Side-chain changes in an antibody Fv against a DUF4348 domain-containing protein

The target is a DUF4348 domain-containing protein from Catalimonadaceae.

Target sequence: MKSVQQRSVVRWGLYLALLTSAACKSANVGTAKEDFQEFYQRFLTDSLFQMERVQFPLPGERVSADGEDTDYQWTKDEWIMLKEFDLDSTQFKRDLQVTDTLVTDEIYTPGAGFYFKMVYEPIKRKWYLVYLVDQSL

Starting Fv, numbered sequentially along each chain: VH: QVQLVQSGAEVKKPGASVKVSCKASGYTFTYEFIHWVRQAPGQGLEWMGYIRTRDDSAKYNEKFKGKATMTSDTSASTAYMELSSLRSDDTAVYYCARTNIYHPLFYYWGQGTTVTVSS VL: DIVMTQSPSTLSASVGDRVTITCKASQSINIRLAWYQQKPGKAPKLLISDFTTLKSGVPSRFSGSGSGTEFTLTISSLQPDDFATYFCQQSRSGPSTFGQGTKLEIK

Structure prediction before any mutation:
């Protein structure tokens, strides 16, 4: 199985439902904080926008070719677009935690060793991917 | 390759102090927490506290306030723990371990420093 | 502080046995549970992170399960290298706390 950075498609059915309920907030303009649900829908579908909103070099953790977990930094040149995850599979679980200052999105398979974590923080009131854990083989 | 290398074993008399070092390599030291964990002979692991390397702020397990002082030197990529007023029950192996704020796992550990307090 | 309680404290087993070690948290820790193996004179080694994620280089006979307040480390077929002390650790809230350990001994 390729790592999540090496796979092209996974979908988030449950994630979309959570974002829809939070998106009932009124529109804010000017200095208002970017809505995470609106950000995330675009982030996962627009490759140019995604590249603008990843903090390169992106720090994190990656399974190495030697099979050893290592600290890692992704560069723009190697980046493979993150796309929606398909959560219709019964083997994947998701834990999405959204706060005003931090969003963590974790996808994993109990007992199978797959683990993927994305961390987002606001910088100048806009959301950015700031840390990635790719333990997806 | 990420490594945490600790200073060597110490033998001290009661009432003395000891300063244990933990030198980090293979990563950017300024974005991490260095934790200290002790293990008395035949006992389990006991979290003592951490030092946040970005701003030298420390958090202590209440049990070790006044006993332990945790500091860091970013230019040397080294964390320190000083134990004061040593007693025989401070005899233990002291480990440093690294975490970061986004995935707080103790994946990388120092090899341990044995501190023996005896008269 | 979140108290982590392991059971059993000592477990005797033979090579080839399936063994289970349980860790209970005094309050929910979500998925924030890690398992460590420690051999005498050595630092702990992280086996499983985020209650179920097997770290690189750890044999597939190790697995983690559970949720919330109760978690289980399972070794499906013991090997000689597996006789060690096992610790759980929560990282949900500070201070991070360890279980008291389970010593796995050869029968």
């Amino acid at each position: 199985m390729k790592s999540v950075q090496q796979r092209s498609v996974v979908r988030w059915g449950l994630y979309l439902a959570l974002l829809t309920s939070a998106a009932c907030k009124s529109a804010n303009v000017g200095t208002a904080k970017e809505d995470f649900q609106e950000f995330y829908q675009r982030f996962l579908t627009d490759s140019l926008f995604q590249m603008e909103r990843v903090q390169f070099p992106l720090p994190g953790e990656r399974v190495s070719a030697d099979g050893e977990d290592t600290d890692y930094q992704w560069t723009k040149d190697e980046w493979i677009m993150l796309k929606e995850f398909d959560l219709d599979s019964t083997q994947f679980k998701r834990d999405l935690q959204v706060t005003d200052t931090l969003v963590t999105d974790e996808i994993y398979t109990p007992g199978a060793g797959f683990y993927f974590k994305m961390v987002y923080e606001p910088i100048k009131r806009k959301w950015y991917l700031v840390y990635l854990v790719d333990q997806s083989l | 390759q990420v490594q945490l290398v600790q200073s060597g074993a110490e033998v001290k008399k009661p009432g003395a102090s000891v300063k244990v070092s933990c030198k980090a390599s293979g990563y950017t030291f300024t974005y991490e927490f260095i934790h200290w964990v002790r293990q008395a002979p035949g006992q389990g692991l006991e979290w003592m506290g951490y030092i946040r390397t970005r701003d030298d702020s420390a958090k202590y397990n209440e049990k070790f306030k006044g006993k332990a002082t945790m500091t860091s030197d970013t230019s040397a990529s080294t964390a320190y723990m000083e134990l004061s007023s040593l007693r025989s029950d401070d005899t233990a192996v002291y480990y440093c371990a690294r975490t970061n704020i986004y995935h707080p796992l103790f994946y990388y550990w120092g090899q341990g420093t044995t501190v023996t307090v005896s008269s | 502080d979140i108290v982590m309680t392991q059971s059993p404290s000592t477990l005797s087993a033979s090579v080839g046995d399936r063994v289970t070690i349980t860790c209970k948290a005094s309050q929910s820790i979500n998925i924030r549970l890690a398992w460590y193996q420690q051999k005498p004179g050595k630092a702990p080694k992280l086996l499983i992170s985020d209650f179920t994620t097997l770290k690189s280089g750890v044999p597939s006979r190790f697995s983690g399960s559970g949720s919330g307040t109760e978690f289980t480390l399972t070794i499906s077929s013991l090997q000689p290298d597996d006789f060690a002390t096992y610790f759980c650790q929560q990282s949900r809230s500070g201070p991070s706390t360890f279980g008291q350990g389970t010593k796995l001994e050869i029968k």

All structures and outcomes here are computed predictions, and none has been confirmed by experiment.

1. With the starting Fv as the reference, heavy-chain Y107D in CDR-H3 makes predicted affinity fall sharply. The tyrosine rests against target D69, whereas the variant cannot be placed reliably on the target. Aspartate removes the ring and brings a negative charge toward the acidic target residues E68, D69 and D71, so repulsion is a likely cause.

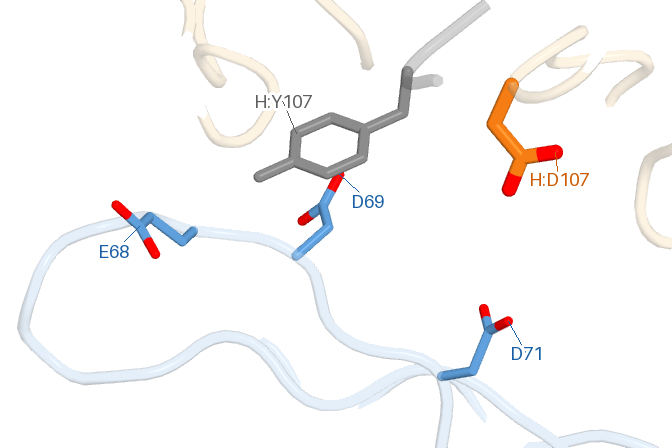
Heavy-chain Y107D near target E68, D69 and D71, with the old side chain gray, the new one orange and target residues blue. Only one of the repeated predictions is pictured each time, with dashes for its possible hydrogen bonds; the text goes by what most predictions agree on, which may be fewer bonds.

2. Heavy-chain N100L in CDR-H3, together with light-chain K55Q in CDR-L2, ranks far worse. In the reference, N100 lies against target Y131 and hydrogen-bonds to it, while K55 forms a salt bridge with target D69. Leucine's side chain cannot hydrogen-bond and glutamine has no charge. Either loss could explain why the variant lacks a dependable binding geometry.

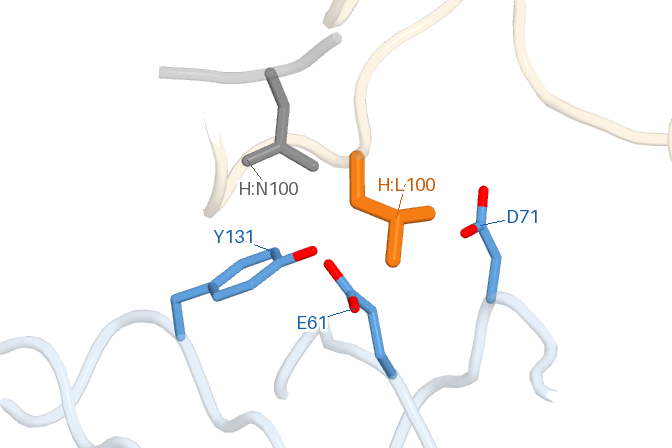
Heavy-chain N100L overlaid on the reference pose, with target E61, D71 and Y131.

3. Heavy-chain R98T, at the base of CDR-H3, gives a much poorer predicted binder. The arginine makes a salt bridge with target D71, and with threonine the modelled complex becomes uncertain. A short, neutral side chain presumably can neither reach that carboxylate nor balance its charge.

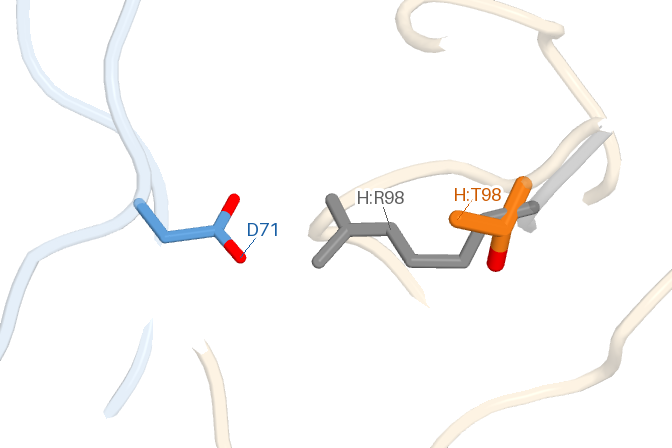
Heavy-chain R98T overlaid on the reference pose, with target D71.

4. Heavy-chain N100L, now paired with light-chain I31T in CDR-L1, underperforms badly in silico. No trustworthy complex emerges. Besides giving up the hydrogen bond to target Y131, the variant puts a smaller, more polar residue where isoleucine meets target Y108. N100L is a suspect because both variants containing it fare poorly, but neither isolates it.

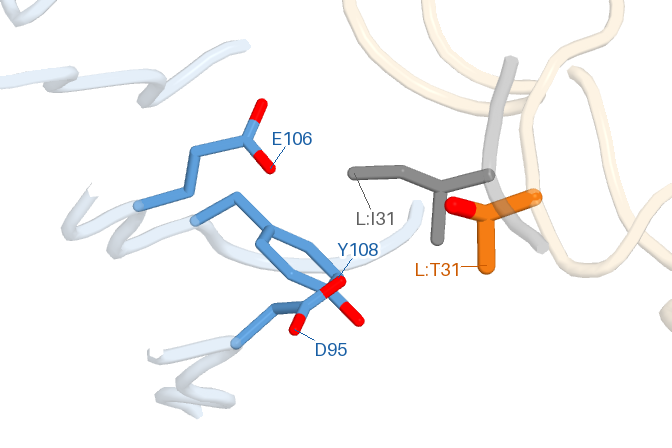
Light-chain I31T overlaid on the reference pose, with target D95, E106 and Y108.

5. With heavy-chain R98W, predicted affinity is far lower. Tryptophan cannot form the salt bridge to target D71, and the Fv's placement is unresolved. Since both a small and a bulky neutral residue do poorly here, the position probably needs arginine's positive charge more than its volume.

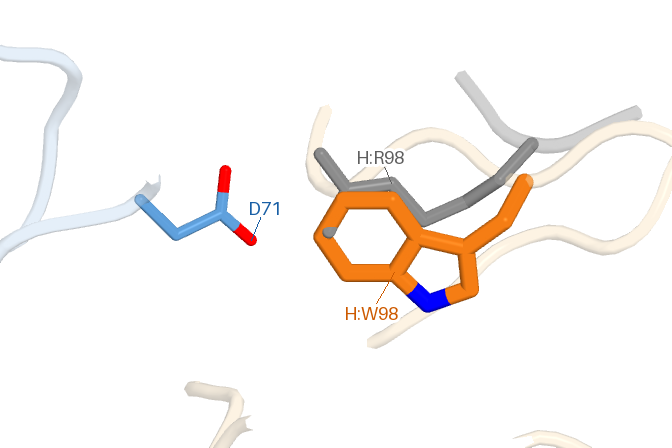
Heavy-chain R98W overlaid on the reference pose, with target D71.

6. Heavy-chain H103R in CDR-H3 ranks much worse. The histidine hydrogen-bonds to target E61 and fits against both E61 and V133. Arginine might seem a natural partner for glutamate, yet it yields no convincing arrangement. The compact ring may suit this space better than a long, charged side chain, especially with target K117 nearby.

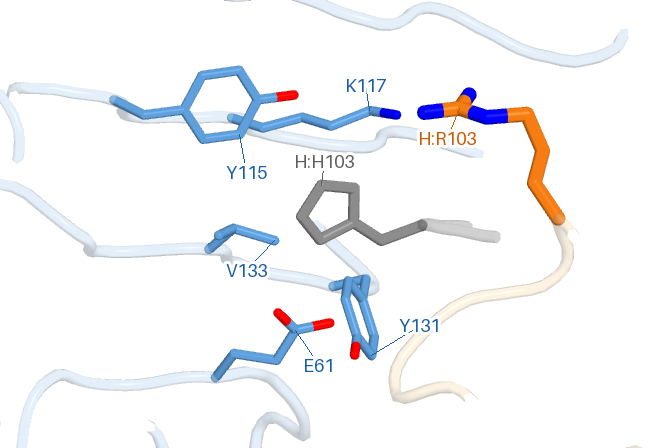
Heavy-chain H103R overlaid on the reference pose, with target E61, Y115, K117, Y131 and V133.

7. Heavy-chain F106M in CDR-H3 outperforms the reference in silico. Neither residue touches the target consistently, so direct contacts do not explain the result. Elsewhere, heavy-chain Y27 gains a hydrogen bond to target Q73, heavy-chain F29 meets target Y131, and light-chain F51 meets target P110, while light-chain S56 loses a hydrogen bond to target D69. Flexible methionine may let the surrounding loops settle differently. This variant becomes the reference.

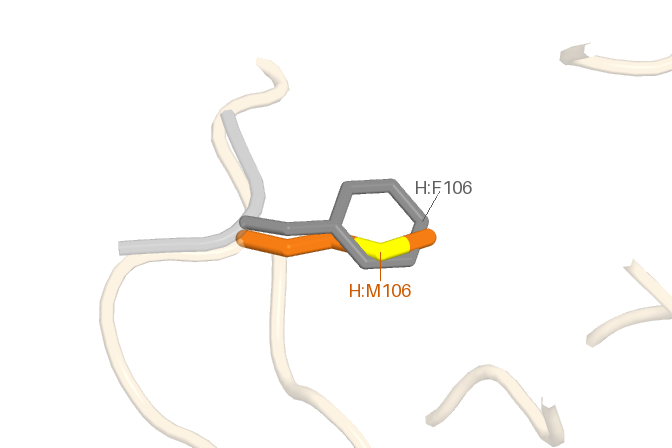
Heavy-chain F106M, with no target residue close enough to be drawn.

8. Light-chain N30K in CDR-L1 lowers predicted affinity greatly. The asparagine hydrogen-bonds to target D95. Lysine could in principle pair with that aspartate, but the variant has no well-defined position on the target. The short amide's reach and geometry seem to matter more than an opposite charge.

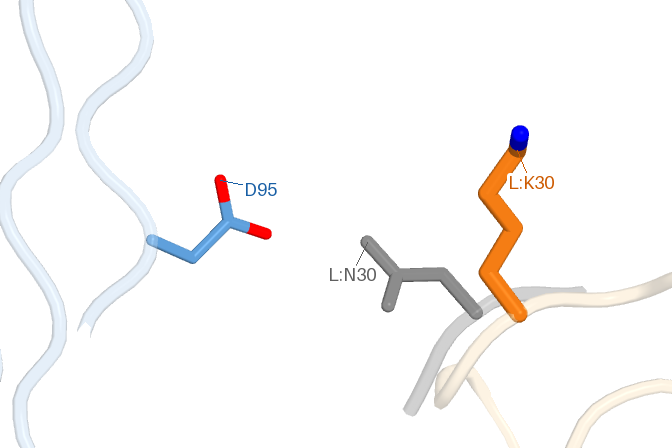
Light-chain N30K overlaid on the reference pose, with target D95.

9. The heavy-chain L105N variant, altered in CDR-H3, is a far poorer predicted binder. Leucine only grazes target E61, and the variant's contacts cannot be read with confidence, so the interface offers little explanation. A hydrophobic residue here may help hold the loop's shape.

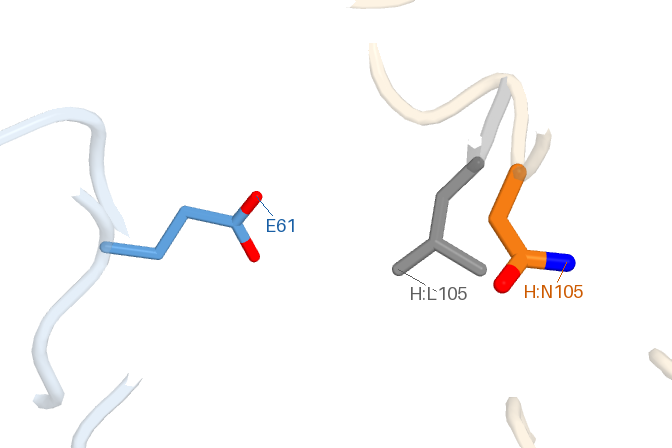
Heavy-chain L105N overlaid on the reference pose, with target E61.

10. With light-chain I31M in CDR-L1, predicted affinity rises. Methionine keeps the contact with target Y108 and also reaches target D95, suggesting that a longer, unbranched side chain covers this surface better. Heavy-chain H103 now touches target Y115, light-chain T52 touches target Y108, and light-chain L54 forms a backbone-to-backbone hydrogen bond with target A112. In exchange, heavy-chain Y108 loses a hydrogen bond to the backbone of target D71, and light-chain F51 leaves target P110. The change joins F106M in the reference.

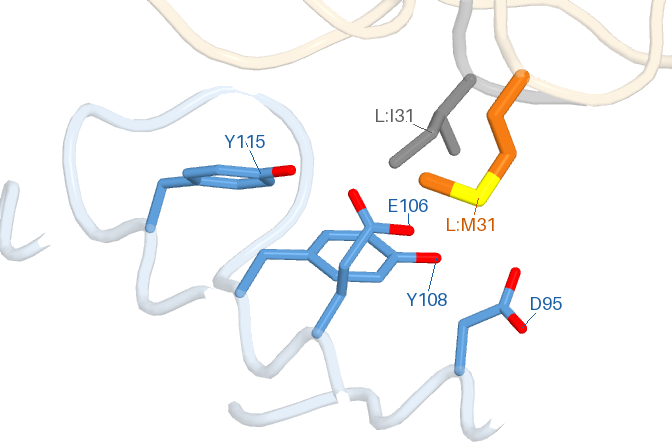
Light-chain I31M beside target D95, E106, Y108 and Y115.

11. Heavy-chain Y107R in CDR-H3, combined with light-chain L54V in CDR-L2, ranks better. Where tyrosine leans on target D69, arginine lies along target E61 and forms salt bridges with both E61 and D71. Valine retains leucine's backbone hydrogen bonds to target A112 and Q135 and adds packing against A112. A preference for positive charge at heavy-chain 107 would also fit the poor result with aspartate, although the two changes cannot be credited separately. Both are carried into the reference.

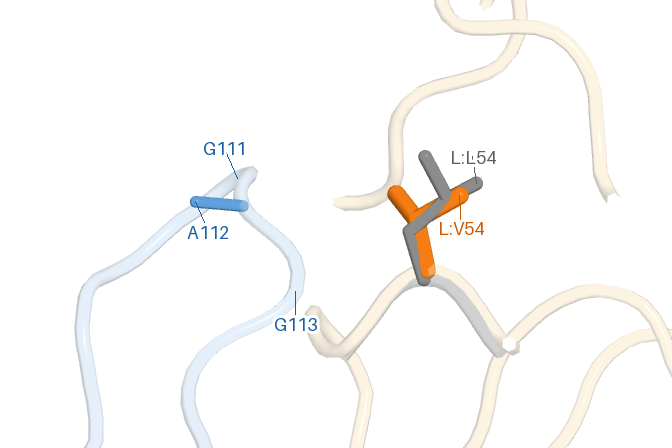
Light-chain L54V beside target G111, A112 and G113.

12. When heavy-chain Y108R in CDR-H3 accompanies light-chain D50R in CDR-L2, predicted affinity falls steeply. The local contacts look attractive and do not account for this. Light-chain R50 turns a like-charge encounter with target E106 into a salt bridge and stays against target Y115. Heavy-chain R108 hydrogen-bonds to the backbone of target D69, where tyrosine only brushes D69, T70 and D71. Heavy-chain Y102 also gains contact with target L102. However, heavy-chain H103 loses its hydrogen bond to target E61, and light-chain M31 and F51 part from target E106 and Y108, respectively. These losses may outweigh the gains.

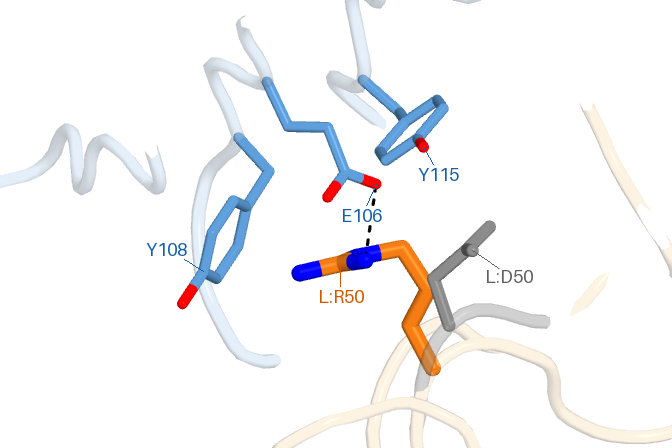
Light-chain D50R beside target E106, Y108 and Y115.

13. Light-chain R32E in CDR-L1 plus light-chain T52I in CDR-L2 underperforms by a wide margin in silico. In the reference, R32 forms a salt bridge with target E106, despite lying near target K117. T52 touches target Y108 and P110 and hydrogen-bonds to the backbone of G111. Glutamate may repel E106, and isoleucine lacks threonine's hydroxyl, but the variant's structure is uncertain and either change could be responsible.

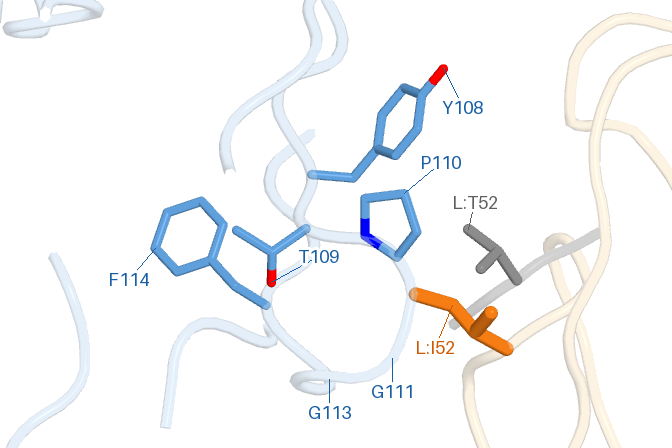
Light-chain T52I beside target Y108, T109, P110, G111, G113 and F114.

14. Heavy-chain Y102L in CDR-H3 and light-chain K55H in CDR-L2 together make a much poorer predicted binder. Y102 nestles against target V119, E121, V130 and Y131, with a hydrogen bond to E121 and a backbone hydrogen bond to K117. K55 pairs with target D69 and hydrogen-bonds to target Q135. Leucine lacks the ring and hydroxyl, while histidine is shorter than lysine and mostly neutral. Either could explain why no reliable complex is predicted.

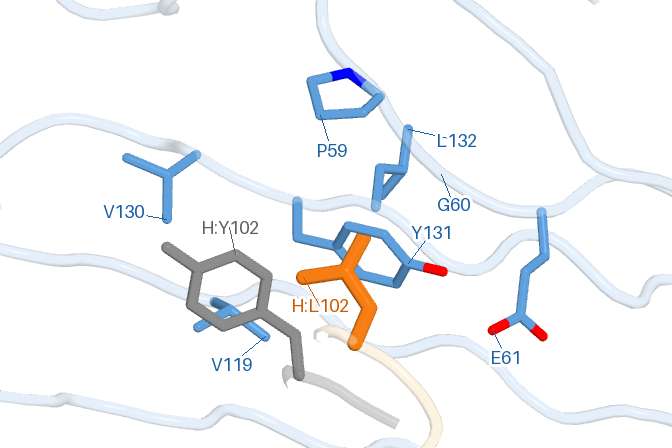
Heavy-chain Y102L overlaid on the reference pose, with target residues including E61, V119, V130 and Y131.

The best design is variant 11, which carries heavy-chain F106M and Y107R and light-chain I31M and L54V. It ranks far better than the starting Fv, and its interface is predicted with confidence.

Final Fv: VH: QVQLVQSGAEVKKPGASVKVSCKASGYTFTYEFIHWVRQAPGQGLEWMGYIRTRDDSAKYNEKFKGKATMTSDTSASTAYMELSSLRSDDTAVYYCARTNIYHPLMRYWGQGTTVTVSS VL: DIVMTQSPSTLSASVGDRVTITCKASQSINMRLAWYQQKPGKAPKLLISDFTTVKSGVPSRFSGSGSGTEFTLTISSLQPDDFATYFCQQSRSGPSTFGQGTKLEIK

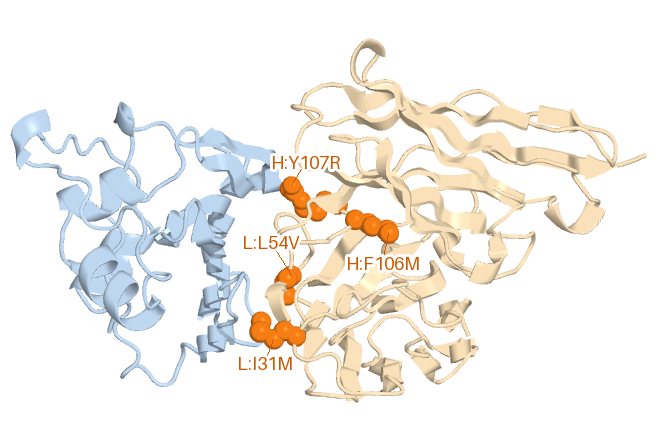
The whole final complex, with the target pale blue, the Fv pale orange and side chains that differ from the start as orange spheres.

Against this target, the predictions favor long, positive side chains placed to meet particular acids: heavy-chain R98 at target D71, heavy-chain R107 at E61 and D71, light-chain K55 at D69, and light-chain R32 at E106. On the target's strands they favor rings that both pack and hydrogen-bond, with heavy-chain Y102 across V119, E121, V130 and Y131, and heavy-chain H103 against E61, Y115 and V133. Small polar residues are retained at heavy-chain N100 and light-chain N30 and T52, facing target Y131, D95 and the G111 backbone, respectively. Methionine is preferred at light-chain 31, over target Y108, and at heavy-chain 106, where its effect appears indirect. The evidence for heavy-chain N100, Y102 and R107 and light-chain R32, T52, V54 and K55 rests on paired changes and is less certain.

The predictions argue against an acid at heavy-chain 107, a neutral residue at heavy-chain 98 and a small polar one at heavy-chain 105. They also discourage adding positive charge merely because a target acid is close: at heavy-chain 103 and light-chain 30, a compact hydrogen-bonding side chain ranks far better than a long, charged one.